The target is the large ribosomal subunit protein uL24 from a Planctomycetota bacterium.

Target sequence: MSLLKREDLVQVISGADKGKRGKVLRVDHDKYRVIVQGVGLVYKHLKRSQKHPNGGRIQLESSIAISNVMFVDPKTDEPTRMRRGVGKAGKRIRMSVKSGNPV

Starting nanobody (VHH), numbered sequentially along the chain: QVQLVESGGGLVQPGGSLRLSCVASGFSFDDFDGLVLGWFRQAPGKEREGLSLIPVWVDGNTSYSDSVKGRFTISRDNAKNTVYLQMNSLKPEDTAVYYCVAFRNLYGKIYDYWGQGTQVTVSS

Predicted starting complex, target first:
Amino acid sequence: MSLLKREDLVQVISGADKGKRGKVLRVDHDKYRVIVQGVGLVYKHLKRSQKHPNGGRIQLESSIAISNVMFVDPKTDEPTRMRRGVGKAGKRIRMSVKSGNPV
Amino acid sequence: QVQLVESGGGLVQPGGSLRLSCVASGFSFDDFDGLVLGWFRQAPGKEREGLSLIPVWVDGNTSYSDSVKGRFTISRDNAKNTVYLQMNSLKPEDTAVYYCVAFRNLYGKIYDYWGQGTQVTVSS
């Protein structure tokens, strides 16, 4: 099961959106997919009038494979793998592999 | 089967308020790559117009047409599969059938599903 959580900052490391960063909006652990704000965008234009919200453009994020993103450590601002660790009082925590710090 | 059911319409005096609700069933928000909910309306003799859109997976940043901005507020409760439209400062020009809509991302294409509509009449 992926260690990614909603609200994590991630960077796209593969595919059409490589290099983009965004907030994790949803993680599908069963299908191993993730929705990232501003990534995998698809569009539909309504046929009518500029009176519509956003000029009639409907914009949605598509899910992408979790393997195409990497967690960005907020302290170092660097992409890093994560691992499970043990914090104070034996509590499970997430750890940056690169820095060794809790995240 | 996918269903969107609007409620909360009716007769109201100018300057009044109504709150519309739309309950979605036959799908889970978790079944789609992306989902935007919205409200449209159609007055007699006019084309259907979009009023407001709210993304399900992105917090905040709803959008509004200029005709309703500042008077109408869209919101959602994902746990109840429900989207709302709070309509304030209603005018006779707001008289229309109001439709709930879902725009769903299915395999990279966006498909729309529509409710049956609810009548709002603003009249003395």

All structures and binding outcomes described here come from computation, not measurement.

The first candidate changes binder Ile110 to Glu in CDR3, where the isoleucine rests against target Val42, Tyr43, Lys44, Ile58 and Leu60. The result is a large predicted loss relative to the starting design, which remains the current lead. The variant cannot be placed reliably on the target, probably because a carboxylate is costly to bury against this largely nonpolar strand surface.

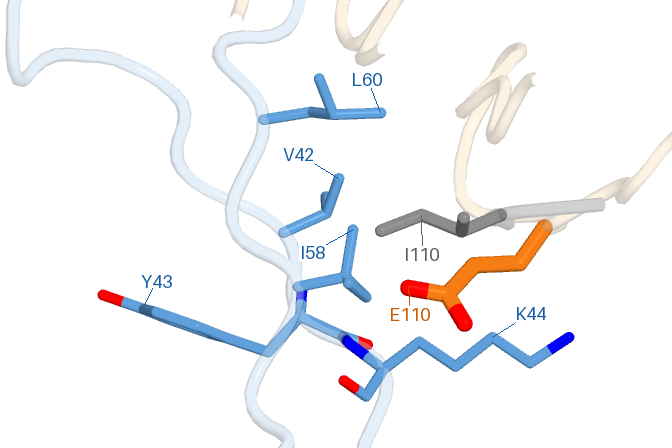
Ile110 to Glu, overlaid on the earlier pose, with the old side chain gray, the new one orange, and target Val42, Tyr43, Lys44, Ile58 and Leu60 blue. Each close-up shows one of several predicted models, with close polar atoms joined by dashes; a bond that most other predictions lack is treated as absent in the text.

In CDR1, Phe32 to Trp enlarges a residue whose backbone hydrogen-bonds to target Arg26. Predicted binding is essentially unchanged, and the edit is not kept. The tryptophan lies against target Arg26, Val27, Asp28, Arg33 and Ile35 and hydrogen-bonds to Asp28; these contacts do not explain the lack of benefit.

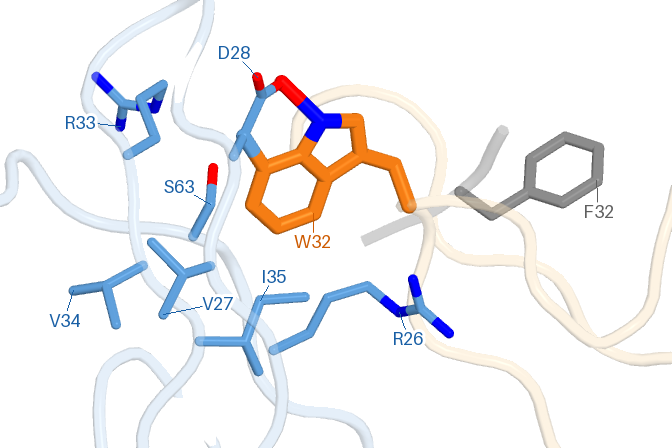
Phe32 to Trp beside target Arg26, Val27, Asp28, Arg33 and Ile35, with the old binder overlaid on the new pose.

Ile110 to Gln puts a neutral amide at the CDR3 position that covers target Val42, Leu60 and their neighbors. Predicted affinity decreases sharply, and no dependable binding arrangement emerges. Since glutamine fares like glutamate, the likely problem is the loss of hydrophobic character, more than charge itself.

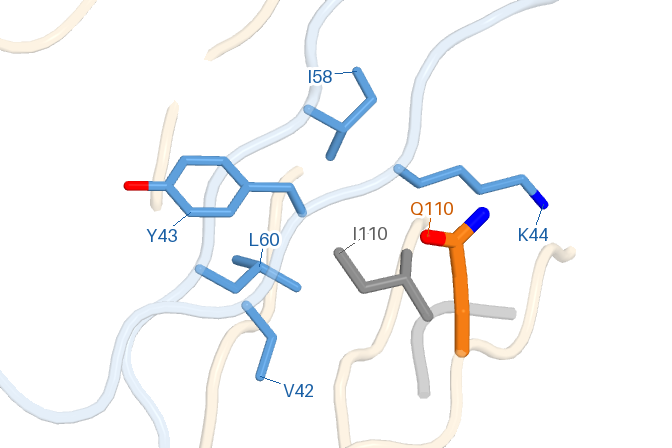
Ile110 to Gln, overlaid on the earlier pose, with target Val42, Tyr43, Lys44, Ile58 and Leu60.

The next candidate combines Leu35 to Thr in CDR1 with Asp59 to Glu in CDR2. The leucine only grazes target Leu60, while the aspartate sits near the like-charged target Glu7. The pair is favored by the calculation and becomes the current lead. Binder Thr35 remains marginal and Glu59 has no consistent partner, while Phe32 trades its backbone hydrogen bond for packing against target Arg26, Val27 and Asp28. Relief of charge repulsion is a plausible cause, although neither edit is tested alone.

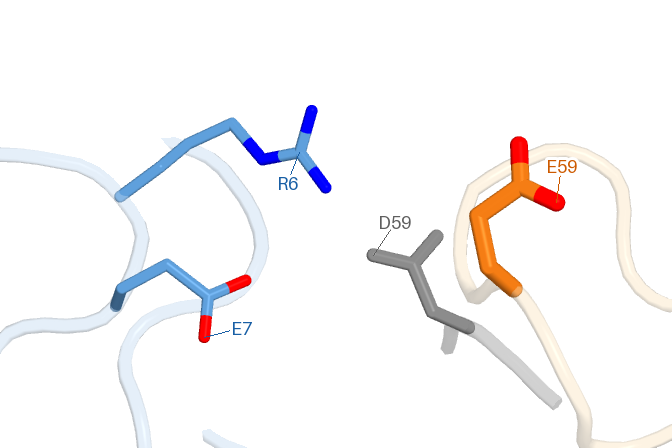
Asp59 to Glu, shown with target Arg6 and Glu7.

Glu59 to Ser then shortens and neutralizes that unpartnered CDR2 residue. Predicted binding is improved, and the serine is carried forward. It hydrogen-bonds to target Glu61 through both backbone and side chain, and binder Val36 and Val58 gain contacts with target Ile58 and Leu60, respectively. A small hydroxyl group can probably approach the target glutamate where another acid would be repelled.

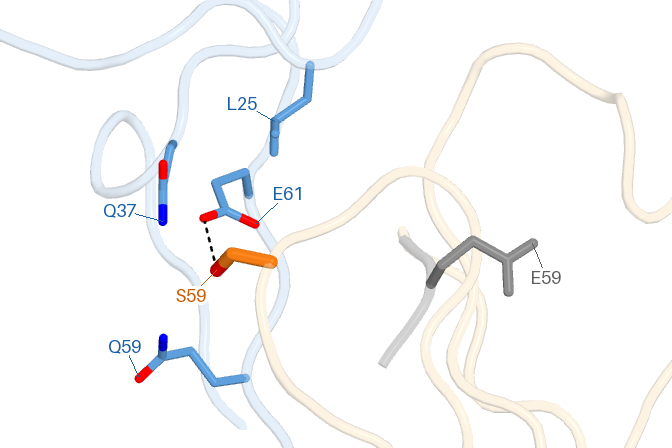
Glu59 to Ser near target Leu25, Gln37, Gln59 and Glu61, with the old binder overlaid on the new pose.

Phe32 to Pro alters a CDR1 residue that, in the current lead, makes a backbone hydrogen bond to target Arg26 and spreads over a patch including Val27, Asp28, Arg33 and Ile35. This gives a predicted loss. Proline touches only target Asp28, and binder positions 31 and 32 both lose their backbone bonds to target Arg26. Its smaller surface and constrained backbone, which lacks an amide hydrogen, may account for the cost.

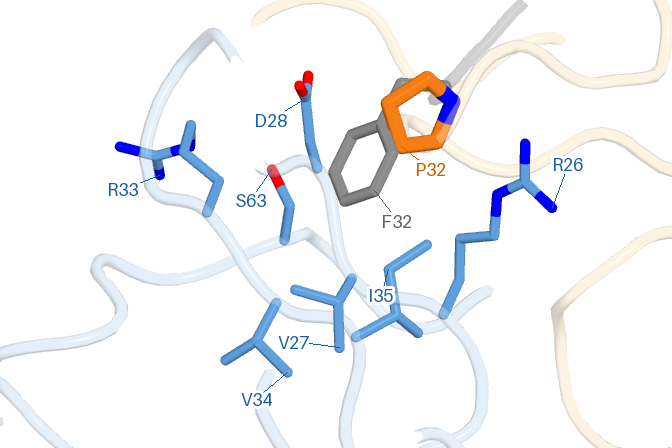
Phe32 to Pro with target Arg26, Val27, Asp28, Arg33 and Ile35.

Another candidate pairs Phe32 to Pro with Asp33 to Val, replacing both the broadly packed phenylalanine and a CDR1 aspartate that just brushes target Ser63. Predicted affinity increases, and both edits enter the current lead. Binder Pro32 meets target Arg26 and Asp28, while Val33 only skims target Ile35. Elsewhere, binder Trp57 reaches target Arg6, and Asn105 bonds to the backbone of target Leu60. Because proline alone is disfavored, the valine makes the difference in this background, perhaps by removing a charge or reshaping the loop, since its own contact is slight.

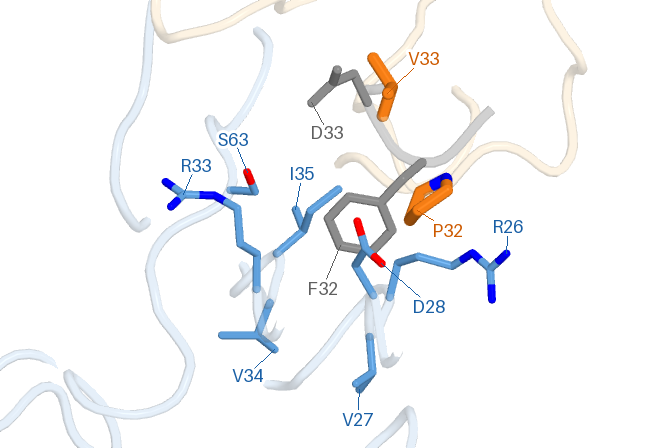
Phe32 to Pro and Asp33 to Val with target Arg26, Asp28, Ile35 and Ser63.

Pro32 to Tyr is tested together with Asn105 to Thr in CDR3. The proline contacts target Arg26 and Asp28; the asparagine hydrogen-bonds to target Ser62 and to the backbone of Leu60 and Glu61. The calculation disfavors the combination. Tyrosine covers target Arg26 through Asp28, and threonine still touches Leu60 and Ser62 but makes none of those bonds. The missing polar network is a likely cause, though the tyrosine may contribute.

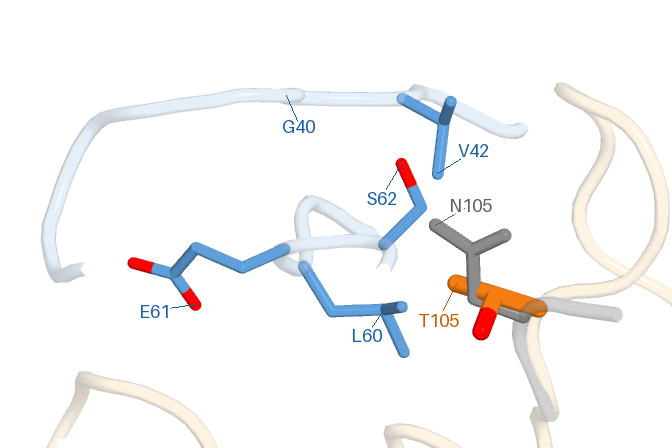
Asn105 to Thr with target Gly40, Val42, Leu60, Glu61 and Ser62.

Trp57 to Asp in CDR2 comes with Gly108 to Thr in CDR3. The tryptophan leans on target Arg6 and Arg26, and the glycine lies at the fringe of target Val42 and Ser62. Predicted binding is greatly reduced. The nanobody adopts a different pose, in which the new residues scarcely reach target Leu25 and Arg26, respectively. Losing the aromatic surface, the flexibility of glycine, or both could undermine the original arrangement.

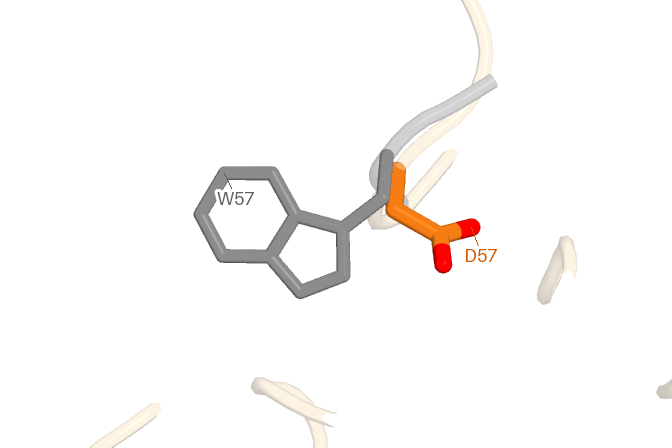
Trp57 to Asp, with the old binder overlaid on the new pose and no target residue close enough to draw.

With Ile110 to Met, a flexible nonpolar chain replaces the branched CDR3 residue lying on target Val42, Tyr43, Lys44 and Leu60. Predicted affinity holds about level, so isoleucine stays. Methionine keeps the contacts with target Val42 and Leu60, suggesting that hydrophobic cover of these residues matters more than exact shape.

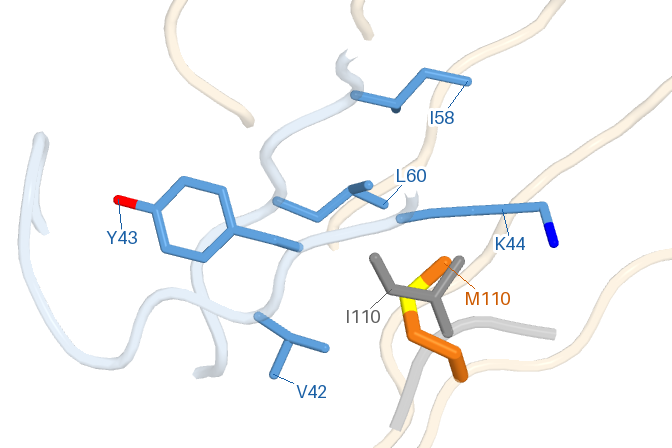
Ile110 to Met with target Val42, Tyr43, Lys44, Ile58 and Leu60.

Gly34 to Ala adds a methyl group where CDR1 lightly touches target Ile35, Leu60 and Glu61. The calculation shows no clear preference, and glycine is retained. Alanine settles against target Leu60, but binder Asn105 loses its bond to that residue's backbone and Val36 leaves target Ile58, so gains and losses may cancel.

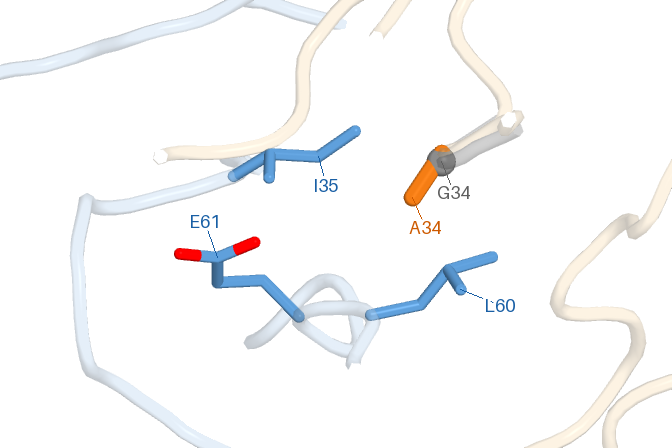
Gly34 to Ala with target Ile35, Leu60 and Glu61.

Trp57 to Gln and Ile110 to Val together alter the CDR2 contact with target Arg6 and Arg26 and the CDR3 contact with target Val42, Tyr43, Lys44 and Leu60. A predicted loss follows. Glutamine leaves the arginines and hydrogen-bonds to the backbone of target Gln59 and Glu61, while valine retains only Lys44 and Leu60. The new bonds apparently do not repay the lost packing, but the cost cannot be assigned to either edit.

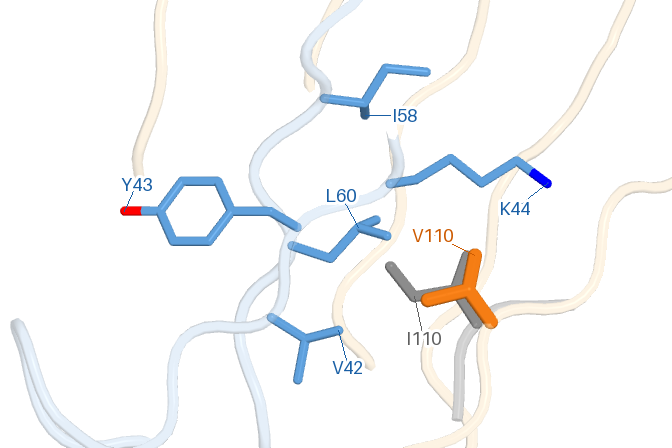
Ile110 to Val with target Val42, Tyr43, Lys44, Ile58 and Leu60.

Ser59 to Asp restores the starting residue at a CDR2 position now hydrogen-bonded to target Gln59 and Glu61. Predicted binding is reduced. The aspartate finds no stable partner, and binder Trp57 loses touch with target Arg6. As with glutamate here, an acid seems poorly suited to approaching target Glu61.

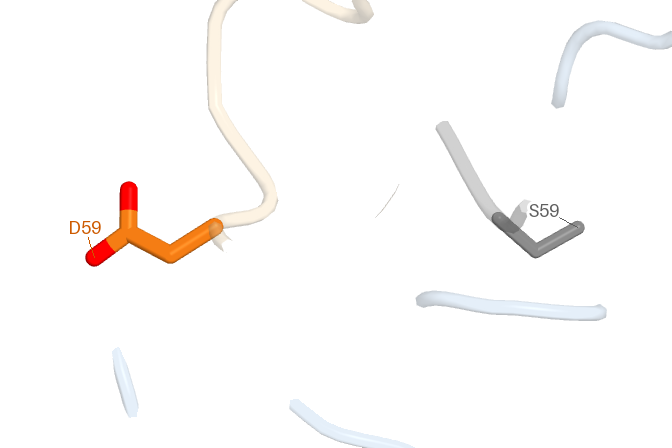
Ser59 to Asp, with the old binder overlaid on the new pose and no target residue near enough to show.

The next edits are Ser59 to Ala and, in CDR3, Asp112 to Tyr. The serine bonds to target Gln59 and Glu61, and the aspartate forms a salt bridge with target Lys44. This candidate is strongly disfavored by the calculation. Alanine keeps the backbone bond to target Glu61 and touches Gln37, while tyrosine lies along Lys44. Giving up both the hydroxyl bonds and the charge pair probably explains the drop, in unknown proportions.

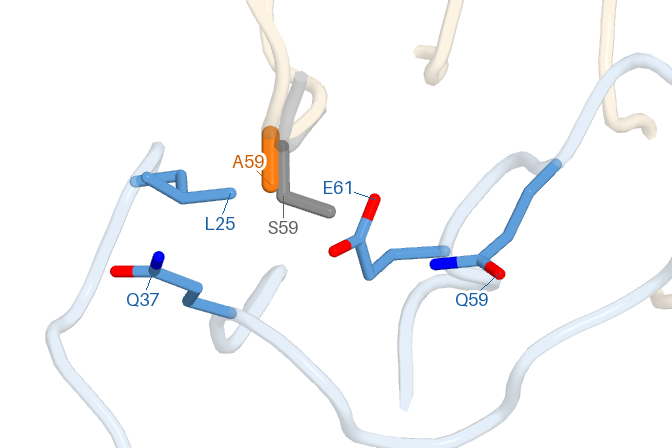
Ser59 to Ala with target Leu25, Gln37, Gln59 and Glu61.

Pro32 to Gln and Asn105 to Ile replace the CDR1 contact with target Arg26 and Asp28 and the CDR3 amide bonded to target Leu60, Glu61 and Ser62. Predicted affinity decreases steeply, and the model yields no trustworthy complex. Isoleucine cannot form the side-chain hydrogen bonds of asparagine, which fits the threonine result, but both candidates also change binder position 32.

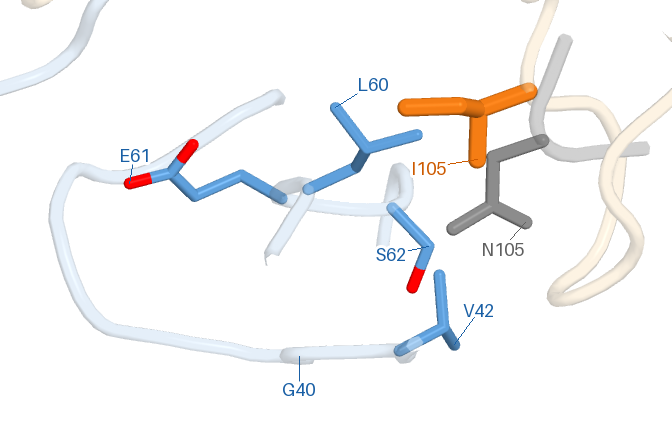
Asn105 to Ile with target Gly40, Val42, Leu60, Glu61 and Ser62.

Gly34 to Ser is combined with Trp57 to Phe, changing the CDR1 residue bordering target Ile35, Leu60 and Glu61 and the CDR2 ring on target Arg6 and Arg26. The outcome is a predicted loss. Serine contacts target Leu60 and bonds to the Glu61 backbone, whereas phenylalanine keeps Arg26 but not Arg6. The smaller ring may be unable to span both arginines, although a cost from serine is not excluded.

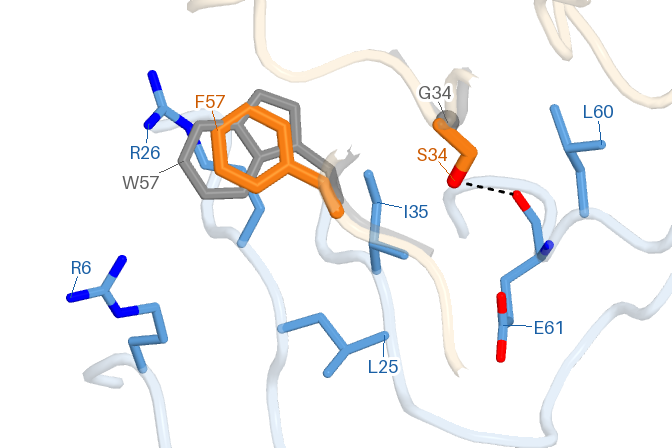
Trp57 to Phe and Gly34 to Ser with target Arg6, Leu25, Arg26, Ile35, Leu60 and Glu61.

Within CDR1, Pro32 to Val and Gly34 to Asn replace the proline on target Arg26 and Asp28 and the glycine near target Leu60 and Glu61. Predicted binding is much reduced. Asparagine meets Leu60 and hydrogen-bonds to Glu61 on the target, but valine makes only glancing contacts, and binder Asp30 loses its backbone bond to target Arg26. Exchanging proline and glycine together plausibly changes the loop's preferred shape.

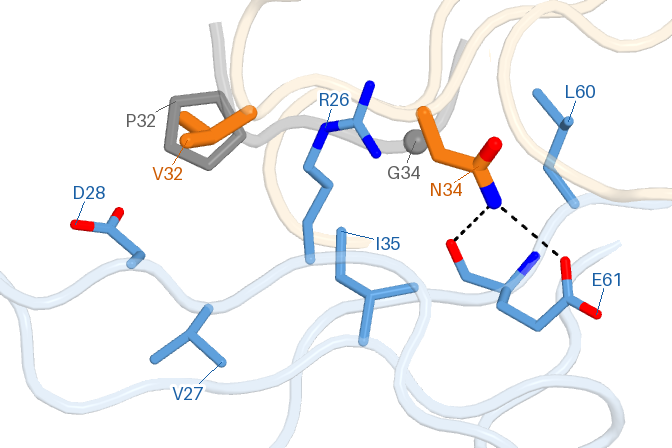
Pro32 to Val and Gly34 to Asn with target Arg26, Val27, Asp28, Ile35, Leu60 and Glu61.

Ser59 to Asp is next paired with Gly108 to Arg, affecting the CDR2 bonds to target Gln59 and Glu61 and the faint CDR3 contact with target Val42 and Ser62. The calculation returns a large predicted loss. Aspartate forms a salt bridge with target Arg6 and the new arginine rests on target Val42, but the serine's bonds disappear, as does the bond from binder Gly50 to target His52. The loss exceeds that for aspartate alone, suggesting an added penalty from bulk or charge at binder position 108.

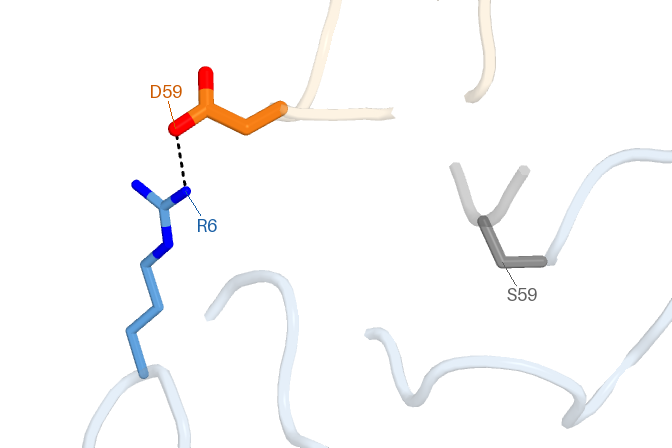
Ser59 to Asp beside target Arg6, with the old binder overlaid on the new pose.

Val33 to Trp enlarges the CDR1 residue that skims target Ile35. Predicted affinity decreases greatly. The tryptophan hardly reaches target Ser63, while binder Pro32 parts from target Arg26 and Asn105 loses its bond to the backbone of target Leu60. The large ring seems to disturb other contacts while supplying little of its own.

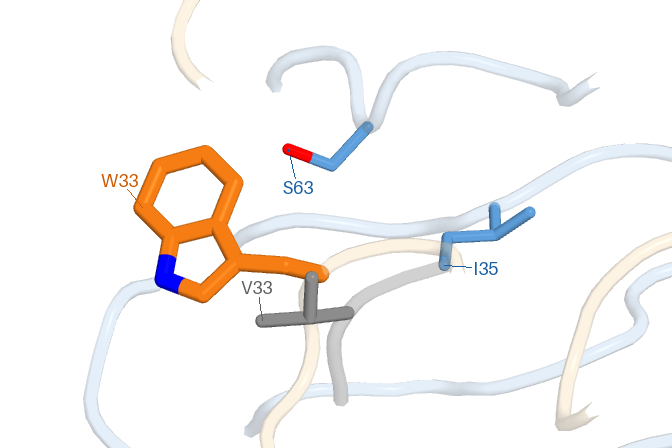
Val33 to Trp with target Ile35 and Ser63.

The best design of the series carries Phe32 to Pro, Asp33 to Val, Leu35 to Thr and Asp59 to Ser. It shows a large predicted gain over the start, and its interface is modelled with confidence.

Final sequence: QVQLVESGGGLVQPGGSLRLSCVASGFSFDDPVGTVLGWFRQAPGKEREGLSLIPVWVSGNTSYSDSVKGRFTISRDNAKNTVYLQMNSLKPEDTAVYYCVAFRNLYGKIYDYWGQGTQVTVSS

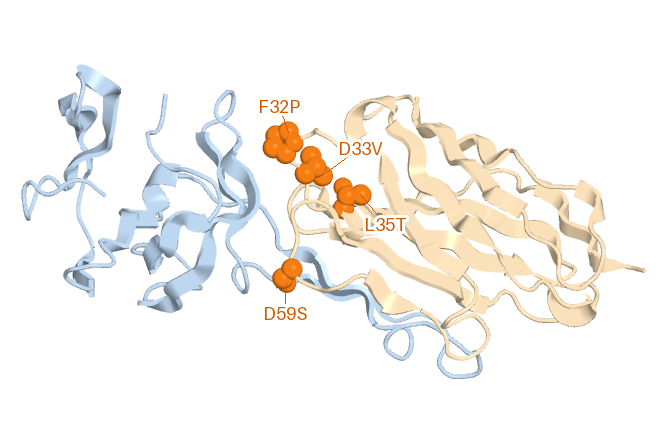
The whole final complex, with the target pale blue, the binder pale orange, and side chains that differ from the start as orange spheres.

Against this target, the predictions favor hydrophobic cover of the exposed strands, flanked by specific polar contacts. In CDR3, position 110 needs a nonpolar side chain, isoleucine or methionine, over target Val42 and Leu60. In CDR2, serine is preferred at position 59, where it bonds to target Gln59 and Glu61. Evidence from paired edits also supports keeping binder Trp57 against target Arg6 and Arg26, Asn105 bonded along target Leu60 through Ser62, and Asp112 paired with target Lys44. In CDR1, Pro32 is favored in company with Val33, and position 34 accepts glycine or alanine. Binder Val36, Phe40, Leu53, Val58 and Phe103 add packing around target Leu46, Ile58 and Leu60, though no candidate tests them.

The predictions disfavor glutamate or glutamine at binder position 110, an acid at 59 and a bulky tryptophan at 33. With less certainty, because the edits come in pairs, they also argue against shrinking binder Trp57, enlarging Gly108, or giving up the polar bonds of Asn105 and Asp112.